# Nanobody substitutions against Chytridiomycetes BolA

Target, the BolA protein from Chytridiomycetes: MPGPMYSRIEEKLRTALQPTTLEIVDDSAKHKGHAAMRGVTGGETHFRVTAVSPKFEGKPAVQRHKLVYEILDQELKNGLHALSITAKTPAEYQKLQGS

Starting nanobody (numbered sequentially, like the target): EVQLVESGGGLVQPGGSLRLSCVGSGRNASIYHGGWYRQAPGQEPEFLARILEGDYPNYADSVKGRFTISRDLAKSTVYLQMDYLKPEDTAVYYCNAVGAYSWEEAWGQGTQVTVSS

Predicted complex (target, then binder):
């Protein structure tokens, strides 16, 4: 069952990017906690996102990543520690599916 | 496994500045995301800043405009420049990093910052 960070990421990315494909993986690693940081190290902290959207057309990869960071600014401040982004146009994604 | 060590803390008067350093070492010391948190006694830890891919910074509202995060990838070091320090900035400051290969979070042991007249 997806947690609250997953749902927030999905809602914000769907709203902002209107993607033709959106895949979100909660990849939060189990790791040994730092005693002073226990409240920070638990929960949904590591995500991998694949977003396919026509809104990426004409943008180099750095600009696509910056756009995603801007969309998720509040989440990055509030518990999202690591975000790996794959950002493609529909044409780019269709070529990958054809291989 | 990456190991992180903070330095640069100390005693400073209100209005002063400090620059914190966080040095990564070990087998996979490459840093993907670097960040800073602080914890005052009896309080929950507070996020301060994170530096993301492409040197994109993200700041907590409480420190925006006063703190600046940066990094030097060749030295595996993340910095926090703290200006216009106030007594409420007194805390233990912790760095963290997510390794470029391991995708695991590492934390430093902390450095004390005290802002007092």
């Amino acid at each position: 069952m997806p947690g609250p960070m997953y749902s927030r990421i999905e809602e914000k990315l769907r709203t902002a990017l209107q993607p033709t494909t959106l895949e979100i993986v909660d990849d939060s690693a189990k790791h040994k906690g730092h005693a002073a940081m226990r409240g920070v190290t638990g929960g949904e902290t590591h995500f991998r996102v694949t977003a396919v959207s026509p809104k990426f057309e004409g943008k180099p990869a750095v600009q696509r990543h910056k756009l995603v960071y801007e969309i998720l600014d509040q989440e990055l401040k509030n518990g999202l520690h690591a975000l790996s982004i794959t950002a493609k146009t529909p044409a780019e994604y269709q070529k990958l599916q054809g291989s | 496994e990456v190991q992180l060590v903070e330095s640069g803390g100390g005693l400073v008067q209100p209005g002063g500045s400090l620059r914190l350093s966080c040095v990564g070492s070990g087998r996979n010391a490459s840093i993907y995301h670097g960040g800073w948190y602080r914890q005052a006694p009896g309080q929950e830890p507070e996020f301060l800043a994170r530096i993301l891919e492409g040197d994109y910074p993200n700041y907590a509202d409480s420190v925006k405009g006063r703190f600046t995060i940066s990094r030097d990838l060749a030295k595996s070091t993340v910095y926090l420049q703290m200006d216009y320090l106030k007594p409420e900035d007194t805390a233990v400051y912790y760095c963290n990093a997510v390794g470029a290969y391991s995708w695991e979070e590492a934390w430093g042991q902390g450095t004390q910052v005290t802002v007092s007249s």

All structures and binding effects described here were computed, not measured.

## 1. R50Y + E105S

The binder's Arg50 (CDR2) hydrogen-bonded to the backbone of target Leu76 and lay against His81. Its Glu105 (CDR3) touched target His46 and hydrogen-bonded to His81. Predicted affinity decreased, and the starting design remained the parent. The candidate had no reliable pose, perhaps because both substitutions disturbed the surroundings of His81.

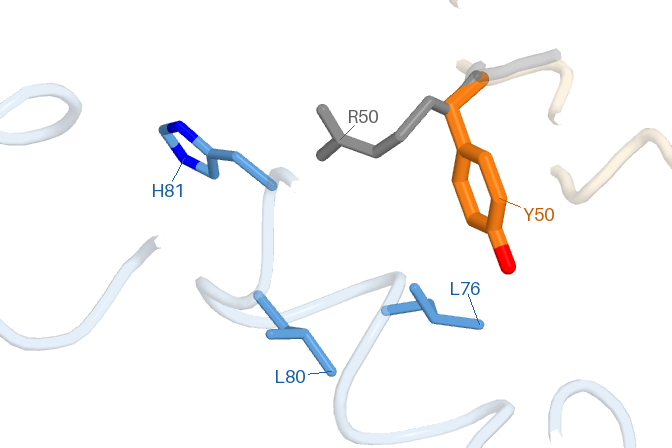
R50Y overlaid on the parent's pose near target Leu76, Leu80 and His81, with the old side chain gray, the new one orange and target residues blue. Dashes in these pictures mark polar contacts in a single prediction; the discussion ignores those that don't recur across predictions.

## 2. V98A

Val98 in CDR3 rested on Ala82, in a target strand. Shortening it was predicted to be harmful, and the parent stayed. The binding mode became uncertain, suggesting that alanine was too small to maintain this hydrophobic contact.

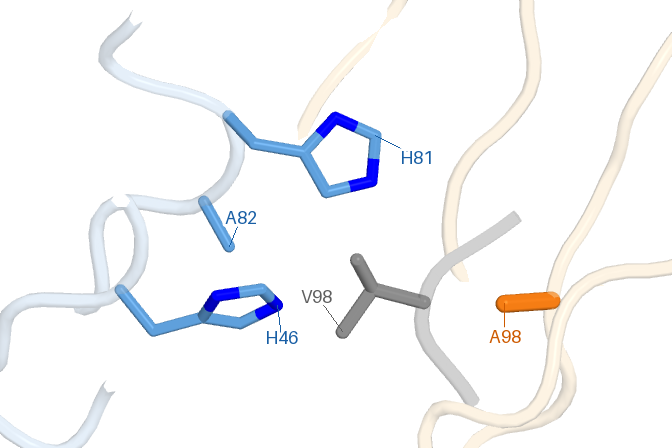
V98A beside target His46, His81 and Ala82.

## 3. N58L + W103K + E105Q

Asn58 (CDR2) hydrogen-bonded to target Asp73 and touched Leu76. In CDR3, Trp103 covered target His46, Arg48 and Ala82 through Ser84 and hydrogen-bonded to Asp27, while Glu105 bonded to His81. Together the substitutions lowered predicted affinity and were dropped. No dependable pose emerged. Trading a broad ring for a positive charge near target Arg48 was a plausible cause, though untested alone.

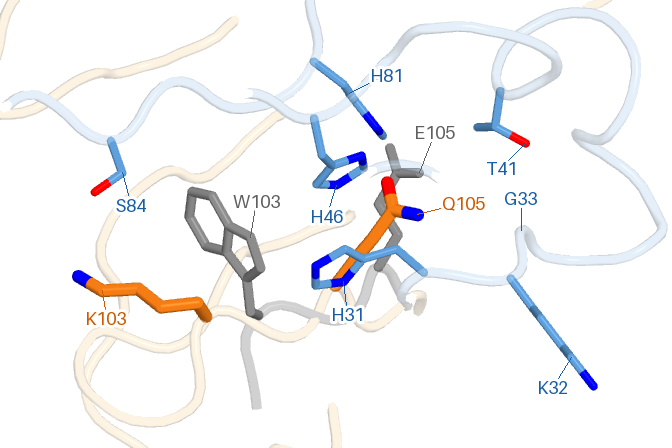
E105Q and W103K with target His31, His46, His81 and Ser84.

## 4. L52G + N58G

Both positions lay in CDR2, facing the target's helical surface: Leu52 against Tyr69 and Leu76, and Asn58 against Asp73 and Leu76. The pair was predicted to be harmful and was not kept. The complex could not be modelled with confidence. Glycines probably left Leu76 uncovered and may have loosened the binder's loop.

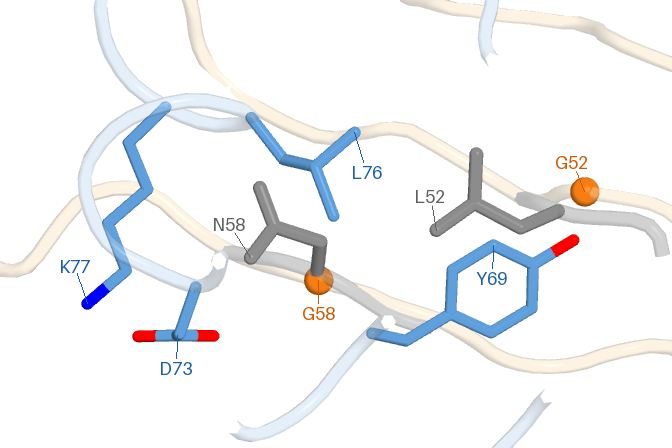
N58G and L52G overlaid on the parent's pose near target Tyr69, Asp73 and Leu76.

## 5. Y32W + R50S

Tyr32 in CDR1 only grazed target Leu83 and Ser84, while Arg50 reached Leu76 and His81. Predicted affinity fell, leaving the parent unchanged. With no settled pose, crowding by tryptophan could not be told apart from serine's shorter reach.

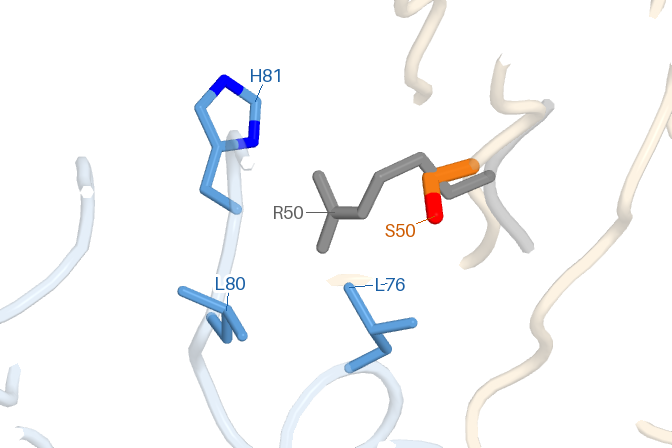
R50S near target Leu76, Leu80 and His81.

## 6. N58I + E104D

Asn58 hydrogen-bonded to both the side chain and backbone of target Asp73, whereas Glu104 (CDR3) had no lasting contact. Predicted affinity increased, and this candidate became the parent. Ile58 gave up those bonds and nestled against target Leu76 and Lys77, and Asp104 brushed His31. Burying leucine and the hydrocarbon stem of lysine may have outweighed the exposed polar bonds, although neither substitution was tested alone.

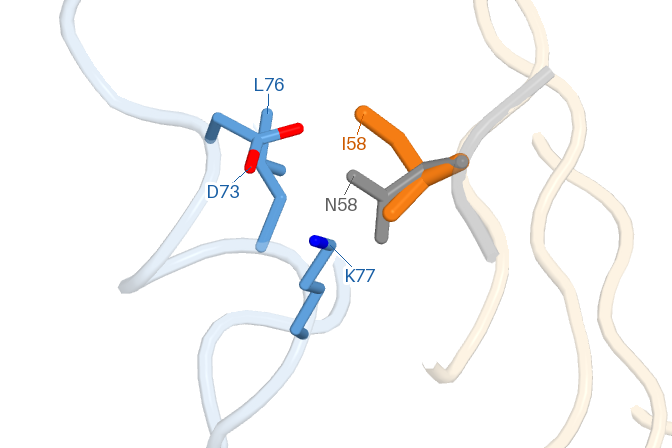
N58I beside target Asp73, Leu76 and Lys77.

## 7. Y56K + S102N

Tyr56 (CDR2) lay across Lys66, Tyr69 and Glu70 on a target helix. Ser102 (CDR3) made no consistent contact. The combination was predicted to be very harmful and was discarded. No clear pose remained. Losing the ring and bringing a positive charge near target Lys66 seemed the likelier explanation.

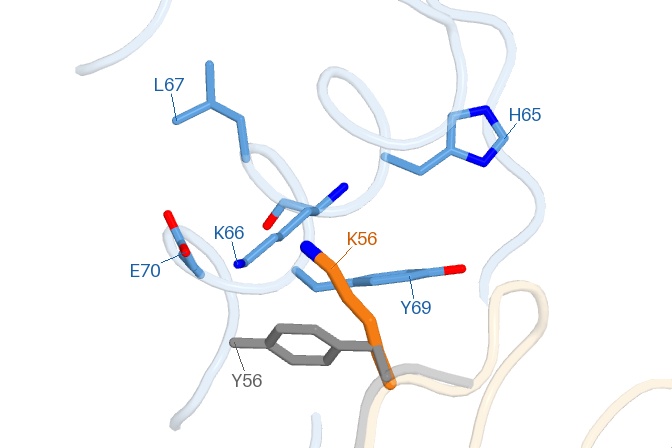
Y56K overlaid on the parent's pose near target Lys66, Tyr69 and Glu70.

## 8. R50K

In this parent, Arg50 leaned on target His81. The substitution was predicted to be harmless but brought no gain, so arginine stayed. Lys50 hydrogen-bonded to the backbones of target Leu76 and Leu80, apparently exchanging one modest interaction for another.

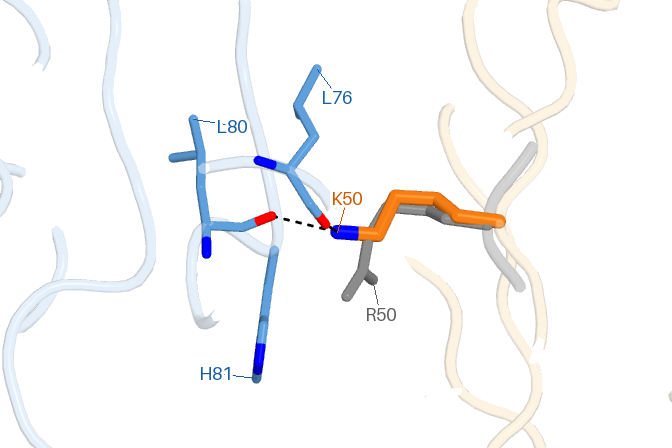
R50K with target Leu76, Leu80 and His81.

## 9. Y32F

Tyr32 made only glancing contact with target Leu83, Ser84 and Ile85. Removing its hydroxyl was predicted to be helpful, and the candidate took over as parent. Phe32 sat firmly on Leu83 and Ser84. The less polar ring probably settled closer to the strand, with no hydroxyl to strip of water.

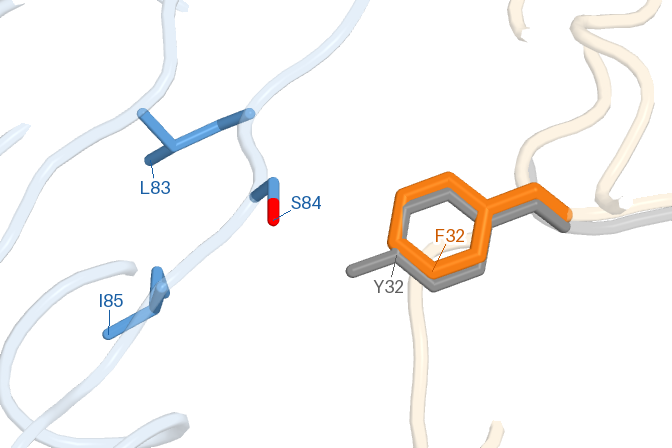
Y32F against target Leu83, Ser84 and Ile85.

## 10. I58Y + V98Y

Ile58 contacted target Leu76 and Lys77, and Val98 contacted Ala82. Predicted affinity dropped sharply, and both substitutions were abandoned. The model gave no trustworthy pose. Either site, or both, may have lacked room for an aromatic ring.

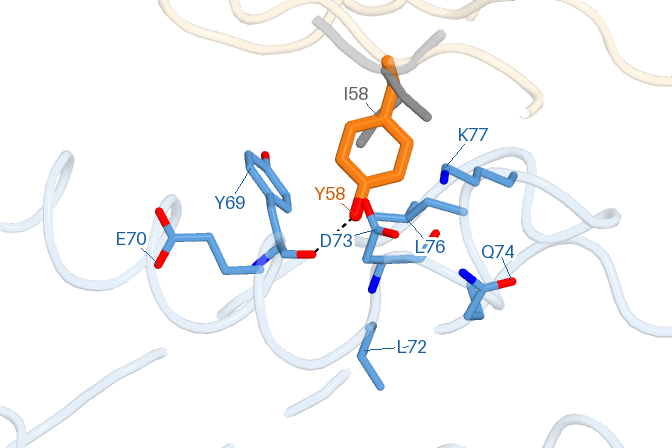
I58Y near target Tyr69, Asp73, Leu76 and Lys77.

## 11. R50L + N96D + D104R

Here Arg50 touched target His81 and bonded to the Leu76 backbone. In CDR3, Asn96 had no stable contact and Asp104 hydrogen-bonded to target His31. A large decrease in predicted affinity left the parent in place. The pose was unresolved, so the cause was unclear, but every substitution altered a charge and could have upset local polar interactions.

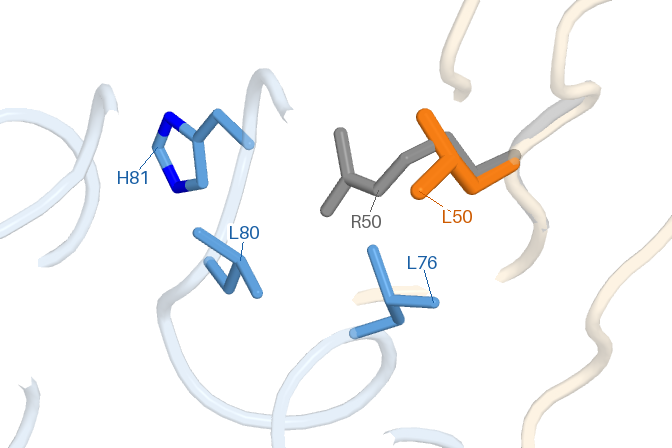
R50L overlaid on the parent's pose near target Leu76, Leu80 and His81.

## 12. G54F + P57A

Neither Gly54 nor Pro57, both in CDR2, had a persistent contact with the target. This pair raised predicted affinity and was carried forward. Phe54 covered target Ala61, Val62 and His65, and binder Glu53 also closed against His65, while Ala57 stayed clear. The salt bridge from binder Asp61 to target Lys77 was lost, as were Trp103's contacts with His31, though Trp103 gained a backbone bond to His46. Covering an unused, largely hydrophobic helical patch likely drove the gain, but removing proline may also have helped the loop adjust.

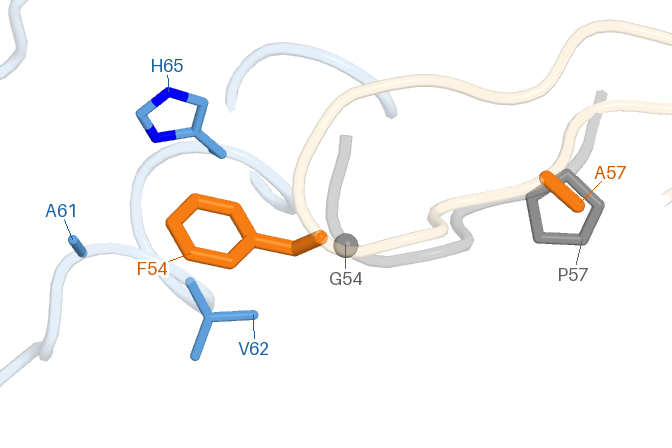
G54F and P57A with target Ala61, Val62 and His65.

## 13. H33S + Y59H + Y101L

His33 (CDR1) hydrogen-bonded to the backbone of target His81 and touched Ala82 and Leu83. Tyr59 (CDR2) skimmed target Lys77, and Tyr101 (CDR3) made no regular contact. The set was predicted to be helpful and gave the new parent. Ser33 kept the backbone bond, while His59 and Leu101 remained peripheral.

Binder Phe32 shifted from target Ser84 to Ala82, framework Tyr37 shifted from Met37 to His81, and the Asp61 salt bridge returned. Arg50 lost its bond to Leu76. The smaller serine may have let its neighbours repack, though its contribution was not isolated.

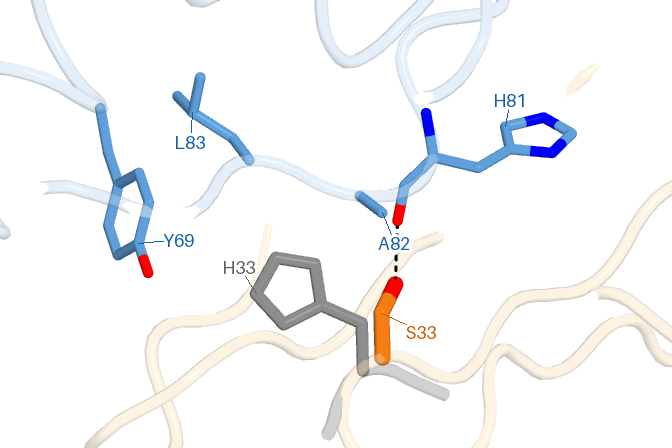
H33S beside target His81, Ala82 and Leu83.

## 14. N96Q + W103Y + D104N

Within CDR3, Asn96 grazed target His81 and Asp104 bonded to His31. Trp103 spanned target Asp27, His31, His46 through Arg48, Ala82 and Ser84. Predicted affinity decreased, so the parent was retained. Tyr103 bonded to the backbones of target Phe47 and Ser84 but no longer reached His31 or Arg48. Asn104 only brushed Ala29, and Gln96 still grazed His81. Binder Ser102 also lost its backbone bond to His31, so release of that target loop and reduced ring coverage probably outweighed the new bonds.

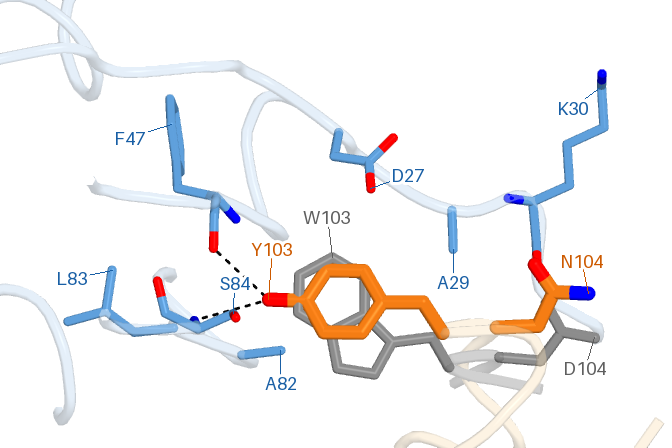
W103Y and D104N with target Asp27, Ala29, Phe47 and Ser84.

## 15. R50Y + F54L

Arg50 rested against target His81, and Phe54 against Ala61, Val62 and His65. Predicted affinity was essentially unchanged, and the parent stayed. Tyr50 preserved the His81 contact, and Leu54 held Val62 and His65 but not Ala61. Binder Glu53 no longer packed against His65. Position 50 apparently did not require a positive charge, which pointed toward E105S, or the different background, as the problem in the first candidate.

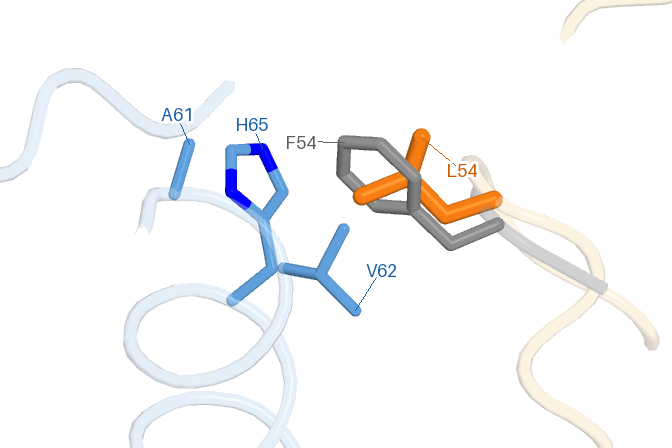
F54L against target Ala61, Val62 and His65.

## 16. S102T + W103F + E105D

The backbone of Ser102 bonded to target His31, Trp103 bridged that loop and the strands, and Glu105 bonded to His81. These CDR3 substitutions were predicted to be harmful and were not adopted. Phe103 kept the strand packing and a backbone bond to His31, but no longer lay against Asp27 or His31. Thr102 scarcely reached His31, Asp105 bonded to both His46 and His81, and binder Ser33 lost its bond to His81. Weaker coverage of the His31 loop was again a possible reason.

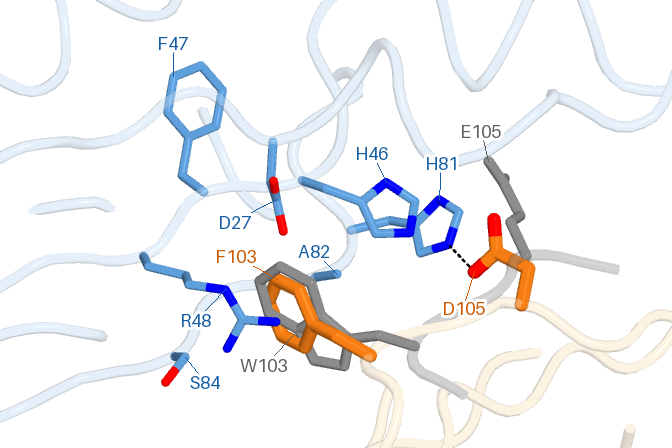
W103F and E105D with target Asp27, His46, Arg48 and His81.

## The best design and what the target favored

Candidate 13 was best overall, with a confidently modelled interface and much higher predicted affinity than the start. It carried Y32F + H33S + G54F + P57A + N58I + Y59H + Y101L + E104D.

Its sequence: EVQLVESGGGLVQPGGSLRLSCVGSGRNASIFSGGWYRQAPGQEPEFLARILEFDYAIHADSVKGRFTISRDLAKSTVYLQMDYLKPEDTAVYYCNAVGALSWDEAWGQGTQVTVSS

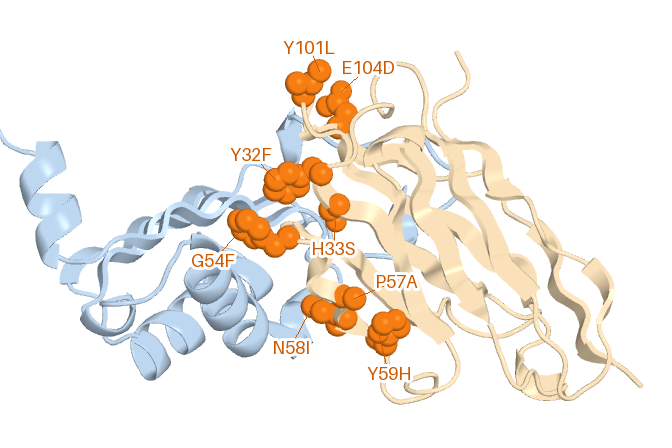
The final complex, with the target pale blue, the binder pale orange and substituted side chains as orange spheres.

On the target's helical face, the predictions favored hydrophobic and aromatic cover from CDR2: phenylalanine or leucine at binder position 54 over Val62 and His65, Leu52 and Tyr56 around Tyr69, and Ile58 against Leu76 and Lys77. On the strands, they favored binder Phe32, Val98 and the broad ring of Trp103 around Ala82.

Polar partners suited the target's loop histidines, with binder Ser33 and Glu105 bonding to His81, and Asp104 and the CDR3 backbone to His31. Position 50 tolerated arginine, lysine or, alongside Leu54, tyrosine.

The predictions argued against shrinking Val98. They also disfavored replacing Trp103, glycines at 52 and 58, lysine at 56, tyrosines at 58 and 98, and loss of the acid at 104, although those changes were only seen in combinations.